# Editing a minibinder against a NadR/Ttd14 AAA domain-containing protein

The target is a NadR/Ttd14 AAA domain-containing protein from Bacteroidota.

Target sequence: MKYQNENFYILTGGPGVGKTSVLNELEKSGYTVMPETARAIIKEQMATGGEALPWKSKEIYMQLMVEASAESYREAISKNSLLPVFFDRGILDAVCYARMVGLDLSNEIQEIAEHYQYNTKIFIFPPWQAIYETDEERKQDWKEAEATFEAMKKTYQDYGYEIIEVPKDTVEKRKEFIINRIKQNTSDED

Starting binder: SILDALERYAERLREEGISDREIEEILEDLINQIFFFIDNEKKFKERREIKRAIKELVKELRR

Co-folded model of the target and the binder:
């Protein structure tokens, strides 16, 4: 199945940078927000404690992530919104995870990643280096945060998306930044 | 909680005969998976604290 929904916008990013607060403010402003699916999947798998659910494989986790993200995408279609829909992470976040841990993508996963298309503008929240400069453990945390951020950008770019870094600012100004870029994307750039 | 769920899972793995070393590796990998998508600035500290707690749990499971 092939989808292209130009009103579907991804927000993604690194740790500790206020993405959730911005998504909450977008929802308060009347936009549809599709919640992050990854942690819910893990908690559900752990809560069922399935004797039949092997926690042995990064491949199984990645597969569940992609499937849940694709279901979230299809759910957003069924809402039939004429306004922008914001996603707290997307299908390619799971693909980025797979790349970072050295997993090959199945043909099925690759088709989902290529055929479930969001708006080309990807809003990414960069990590803030200053938070990490207090000791050696925090310097190593920074290196991981930086590597994850760069891998996320490259993954989206490899699939033809354009990265828009959300500047460090107040939650309200970050929300305004996103809304303004969306307005420019739909009216001024024609 | 995440730690409670991991403790229950560790006990099941031991009942299946999986070695303590393999249990630690499985749980550490699972902790890394859980925390990959967490966005708060305390993510890395919390991950380290849970990893430490799991190592103590597995150590206590040894006879």

All structures and outcomes here are model predictions, so experiments might show something different.

## The helices facing target W55 and Y61

Step 1. What do the binder edits Y9F, L30N and Q33E do to the starting design?

Result: Predicted affinity is lower, and the edits are dropped. In the starting binder, Y9 lies against target W55 and hydrogen-bonds to its backbone, L30 touches target M46 and W55, and Q33 meets target Y61. The variant cannot be placed reliably on the target, so its contacts are unknown and no single edit can be blamed.

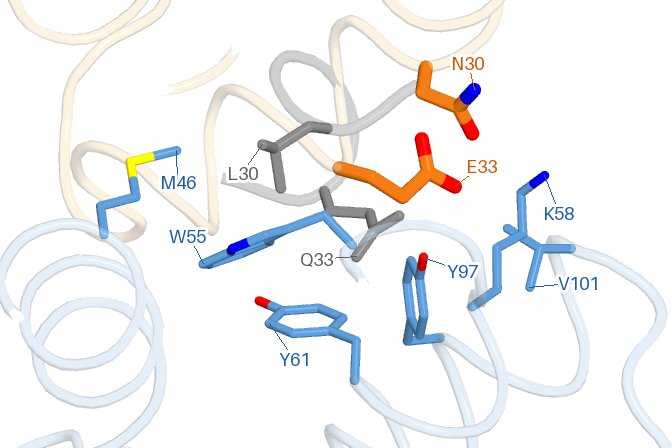
Q33E and L30N on the earlier design's pose near target M46, W55 and Y61, with old side chains gray, new ones orange and target residues blue. Dashes in these pictures mark polar contacts in a single prediction; the text counts only contacts that most of the models share.

Step 2. How does the starting design respond to A5E, L30N and I38L?

Result: The modelled interface improves, making this the best design so far. Binder E5 reaches target W55 as well as M46. Binder N30 gives up target M46 but lies against P54 and W55, and its amide makes a hydrogen bond to the W55 backbone that a leucine side chain cannot. Binder L38 touches target A38, R39 and I42, where isoleucine reached only R39.

The pose also shifts: among other changes, binder N32 gains a hydrogen bond to target E144, and binder D29 loses its salt bridge to target K58. All three edits carry forward, though their contributions cannot be separated.

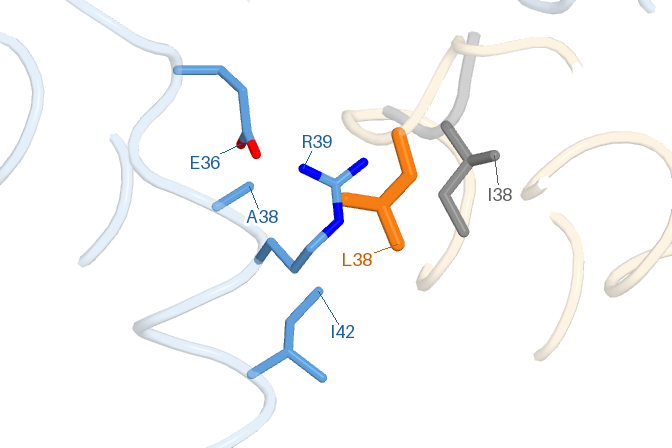
I38L beside target E36, A38, R39 and I42.

Step 3. What happens when E5Q and Q33E are added?

Result: The pair is expected to hurt badly and is not kept. Binder E5 had rested on target M46 and W55. Binder Q33 had sat among target P54, K58, Y97 and V101, hydrogen-bonded to Y97. Both edits preserve size while changing charge, which suggests a problem of polarity, but there is no dependable pose to confirm it.

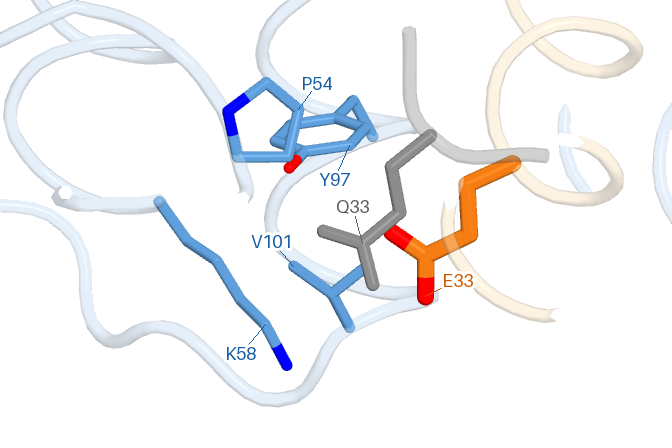
Q33E laid onto the earlier pose, among target P54, K58, Y97 and V101.

Step 4. What is the effect of I34L and F44Q?

Result: Predicted affinity is much higher, and both edits join the best design so far. Binder L34 keeps isoleucine's neighbours, target I42, P54, W55 and Y61. Binder Q44 touches target P15, whereas F44 touched Y132. Elsewhere, binder E5 gains a salt bridge to target K56, while backbone hydrogen bonds from binder Q33 and F36 disappear, as does the bridge from binder K51 to target D141.

Leucine's branching may fit this hydrophobic patch better, but the contacts do not explain so large a gain or show which edit supplies it.

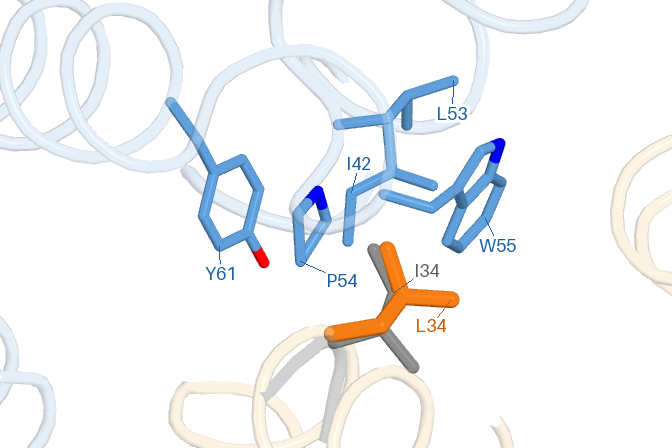
I34L surrounded by target I42, L53, P54, W55 and Y61.

## The binder loop and its flanking helices

Step 5. How do the loop edits F37Q and L38F fare?

Result: They are predicted to be severely damaging and are discarded. Binder F37 had filled a pocket formed by target A38, Y61, M65, R89, D93, A94 and Y97, with binder L38 alongside on target A38, R39 and I42. No convincing pose emerges for the variant. Polar glutamine probably replaces the aromatic ring poorly, although the added bulk at position 38 may also matter.

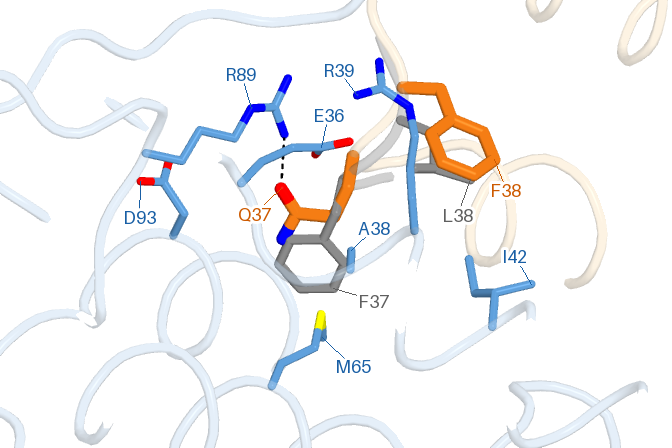
F37Q and L38F with target A38, R39, I42, M65, R89 and D93.

Step 6. What follows from E5H together with Q33E?

Result: The variant greatly underperforms the best design so far in silico and is set aside. Its position on the target is uncertain. Binder E5 had a hydrogen bond to target W55 and a salt bridge to K56, and histidine cannot supply the negative charge for that bridge. Q33E, meanwhile, alters the binder's partner for target Y97.

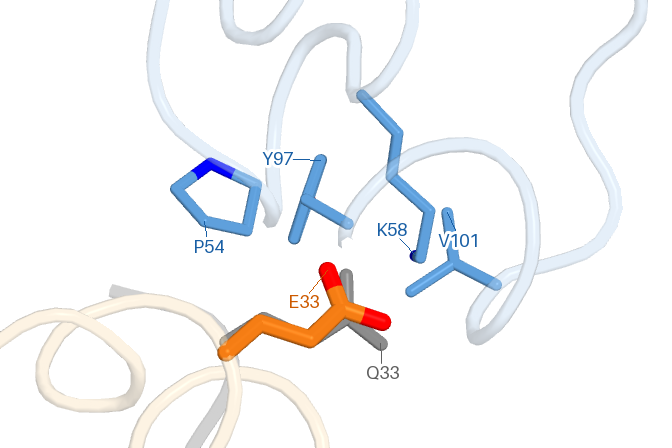
Q33E overlaid on the earlier pose beside target P54, K58, Y97 and V101.

Step 7. What about L38Y and R47K?

Result: The modelled interface deteriorates sharply, so neither edit stays. Binder Y38 touches the same target residues as leucine: A38, R39 and I42. Binder R47 had bridged target D141 and E144, but K47 reaches only E144, and binder L34 no longer packs against target Y61. Arginine's broad charged group may span the acidic pair better, and tyrosine's bulk may disturb nearby packing. Either could account for the loss.

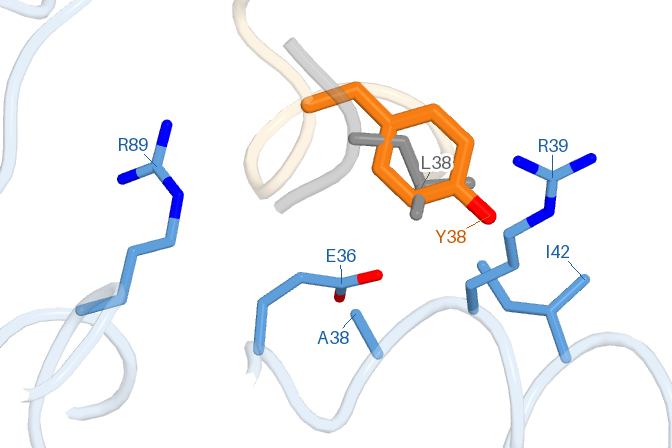
L38Y near target E36, A38, R39, I42 and R89.

Step 8. How do the neighbouring edits N32S and Q33E affect the design?

Result: Predicted affinity is far lower, and the best design so far is unchanged. Binder N32 had hydrogen-bonded to target E144, and binder Q33 to target Y97. Serine may be too short for the first bond, and charged glutamate cannot donate a hydrogen bond as glutamine can. Without a trustworthy pose, these explanations remain inferences.

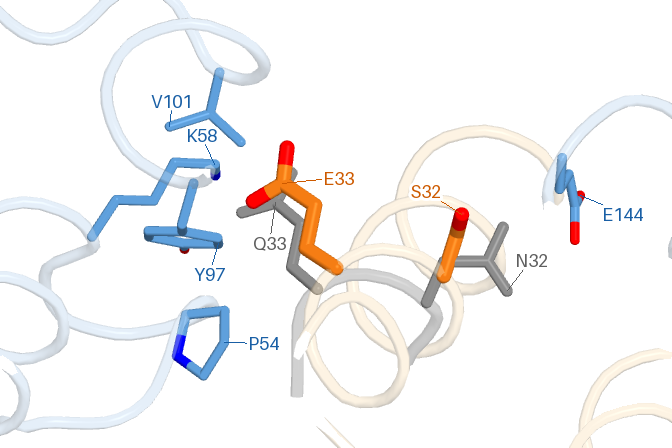
Q33E and N32S on the earlier pose, with target K58, Y97, V101 and E144.

Step 9. What do Y9F and N40D do?

Result: This pair is predicted to be advantageous and becomes part of the best design so far. Binder N40 only grazed target T20, whereas D40 forms a salt bridge with target R39. Binder F9 keeps tyrosine's contact with target W55. The hydrogen bond made by binder Y9 in the starting design was already gone, so removing the hydroxyl probably costs little. The new charge pair is a plausible source of the gain, but neither edit is tested alone.

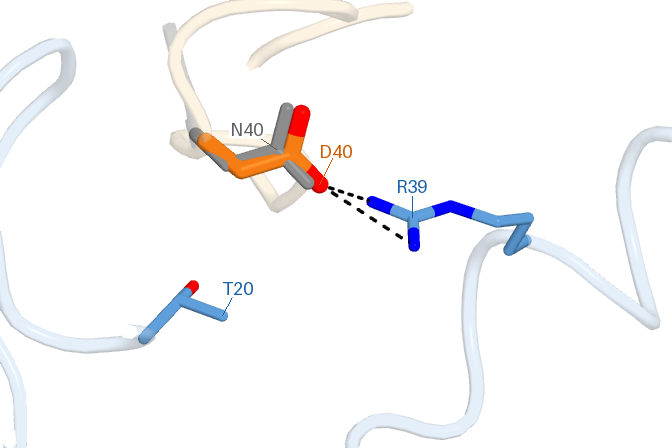
N40D with target T20 and R39.

Step 10. What comes of combining E5N, L38K and D39G?

Result: These edits are expected to hurt greatly and are not carried forward. Binder D39 had formed salt bridges with target K19 and R89, plus a backbone hydrogen bond to target G16. Glycine removes that charge and may loosen the loop. E5N removes the charge paired with target K56, and L38K would put a positive group beside target R39. The variant has no reliable placement, and all three could contribute.

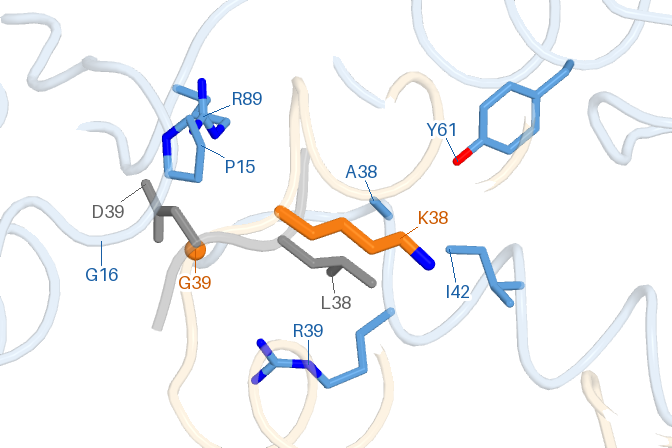
D39G and L38K laid onto the earlier pose near target P15, G16, R39, I42 and R89.

## The polar contacts around target Y97, E144 and K19

Step 11. How does the design respond to Q33E, R47K and I54V?

Result: It underperforms by a wide margin in silico, and the edits are dropped. Binder I54 had no lasting contact with the target, while binder Q33 bonded to target Y97 and binder R47 bridged target D141 and E144. The new pose is unresolved. The two interface edits are the likelier causes, although valine could also weaken the binder's own helix.

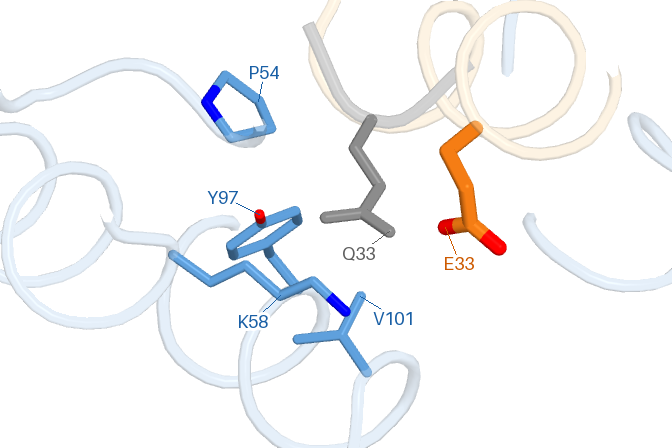
Q33E placed on the earlier pose among target P54, K58, Y97 and V101.

Step 12. What if R12K accompanies Q33E and R47K?

Result: Predicted affinity is again much lower than for the best design so far, which stays in place. Binder R12 had only brushed target W55, and the variant's contacts cannot be assigned. The overlap with step 11 points toward Q33E, R47K or both, without separating them.

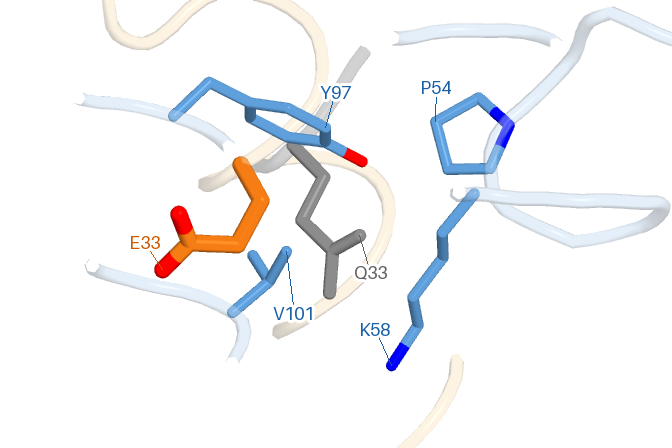
Target P54, K58, Y97 and V101 around Q33E, shown on the earlier pose.

Step 13. What happens with D20E, E25S and Q33E?

Result: The modelled interface deteriorates severely, and the variant is discarded. Binder position 20 has no stable target contact before or after, while S25 gains a hydrogen bond to target S21. The pose shifts, and binder E33 leaves the target's Y97 patch to touch P15 and form salt bridges with K19 and R89, the partners of binder D39 in the best design so far.

Binder F37, L38 and D39 lose their packing against target R89, I42 and P15, respectively. The new carboxylate may be drawn to this basic site at the loop's expense, so added salt bridges need not mean a better design.

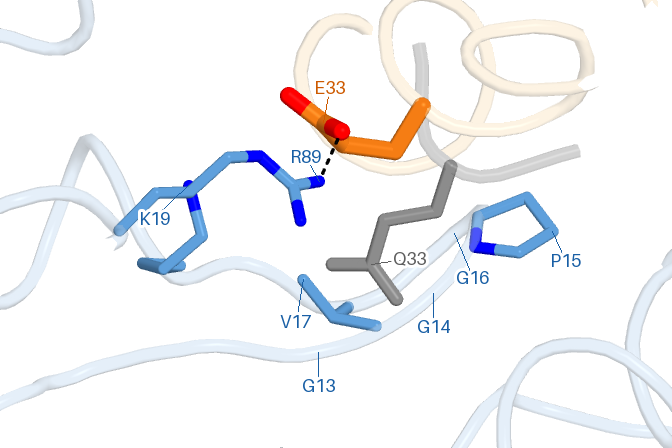
Q33E near target P15, G16, K19 and R89, with the old binder laid onto the new pose.

Step 14. How do I2Q, I31L and D39V fare?

Result: The set is predicted to be highly damaging and is not kept. Binder I2 had rested on target M46, and binder I31 had only skimmed target W55. Valine at binder position 39 cannot form aspartate's salt bridges with target K19 and R89. No credible pose is found, but the outcome agrees with step 10 in suggesting that this charge matters.

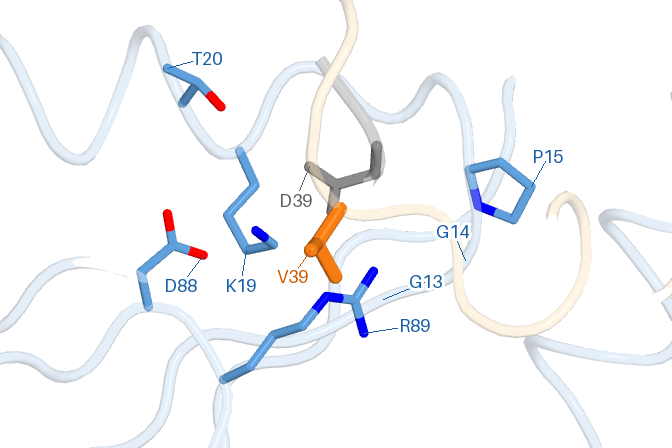
D39V on the earlier pose beside target P15, K19, T20, D88 and R89.

Step 15. What do N32S and Q33E do now that the binder carries F9 and D40?

Result: As in step 8, they are expected to hurt considerably, and they are dropped. The edits change the binder's hydrogen-bond partners for target E144 and Y97, and the variant again lacks a well-defined pose. The step 9 edits evidently do not compensate.

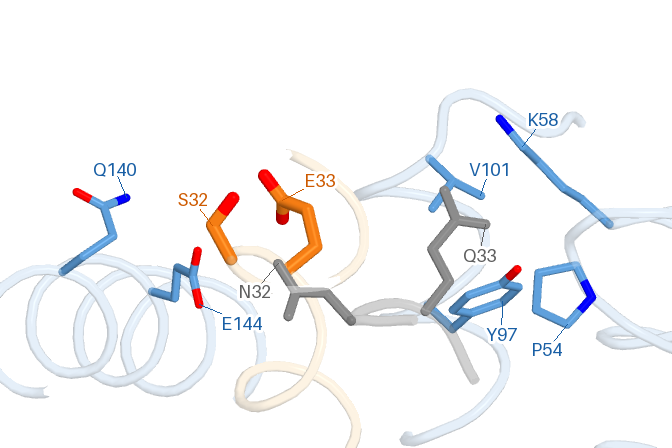
Q33E and N32S overlaid on the earlier pose near target K58, Y97, Q140 and E144.

Step 16. What is the effect of D4A with Q33E?

Result: Predicted affinity is far lower, and neither edit is kept. The variant cannot be positioned with confidence. Binder D4 had no persistent target contact, so suspicion falls on the change to binder Q33, beside target Y97. Burying a charge against target P54 and V101 may be costly even with target K58 nearby.

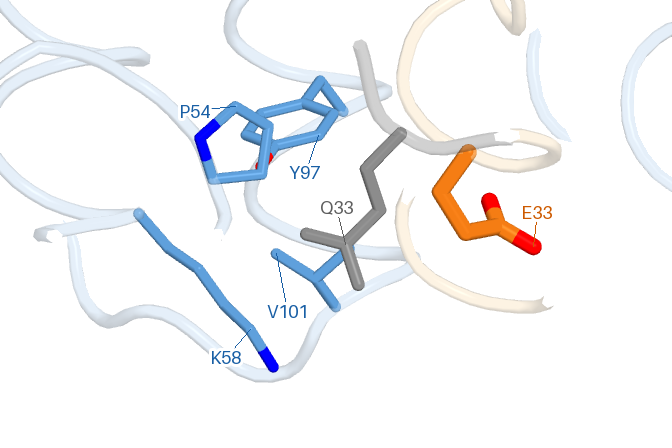
Q33E shown on the earlier pose with target P54, K58, Y97 and V101.

## The whole interface

The best design overall comes from step 9 and carries A5E, Y9F, L30N, I34L, I38L, N40D and F44Q. It far outperforms the starting design in silico, and its interface is predicted with confidence.

Final binder: SILDELERFAERLREEGISDREIEEILEDNINQLFFFLDDEKKQKERREIKRAIKELVKELRR

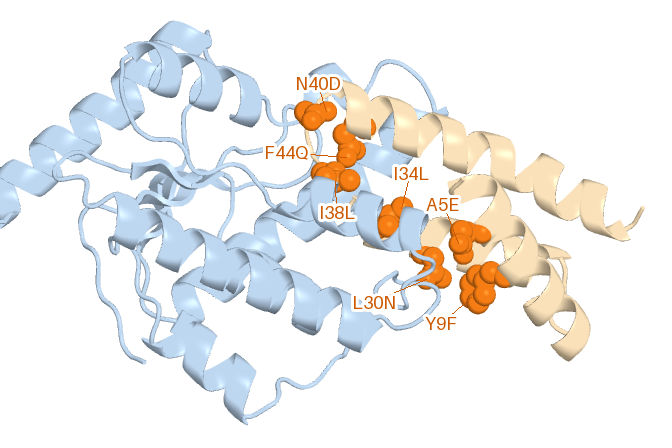
The final complex, with the target pale blue, the binder pale orange and side chains that differ from the start as orange spheres.

The predictions favor a hydrophobic centre. Binder F37 fills the pocket lined by target Y61, M65 and Y97, and binder F36 lies against target Y97, M100 and M152. Leucines at binder positions 34 and 38 both meet target I42. Nearby, binder I2 covers target M46, while binder L6 and F9 cover target W55.

Around this centre, they favor polar groups matched to their partners. The amides of binder N30, N32 and Q33 suit the target's W55 backbone, E144 and Y97, respectively. Among the binder's acids, E5 pairs with target K56, D39 with target K19 and R89, and D40 with target R39. Binder R47 and K51 meet the target's acidic D141 and E144, and binder Q44 rests on target P15.

The clearest thing to avoid is glutamate at binder position 33: it is never tested alone, but every variant containing it underperforms in silico. With less certainty, since these edits also come in groups, the predictions disfavor removing the binder's acids at 5 or 39, replacing F37 with glutamine, putting an aromatic ring or lysine at 38, and exchanging R47 for lysine.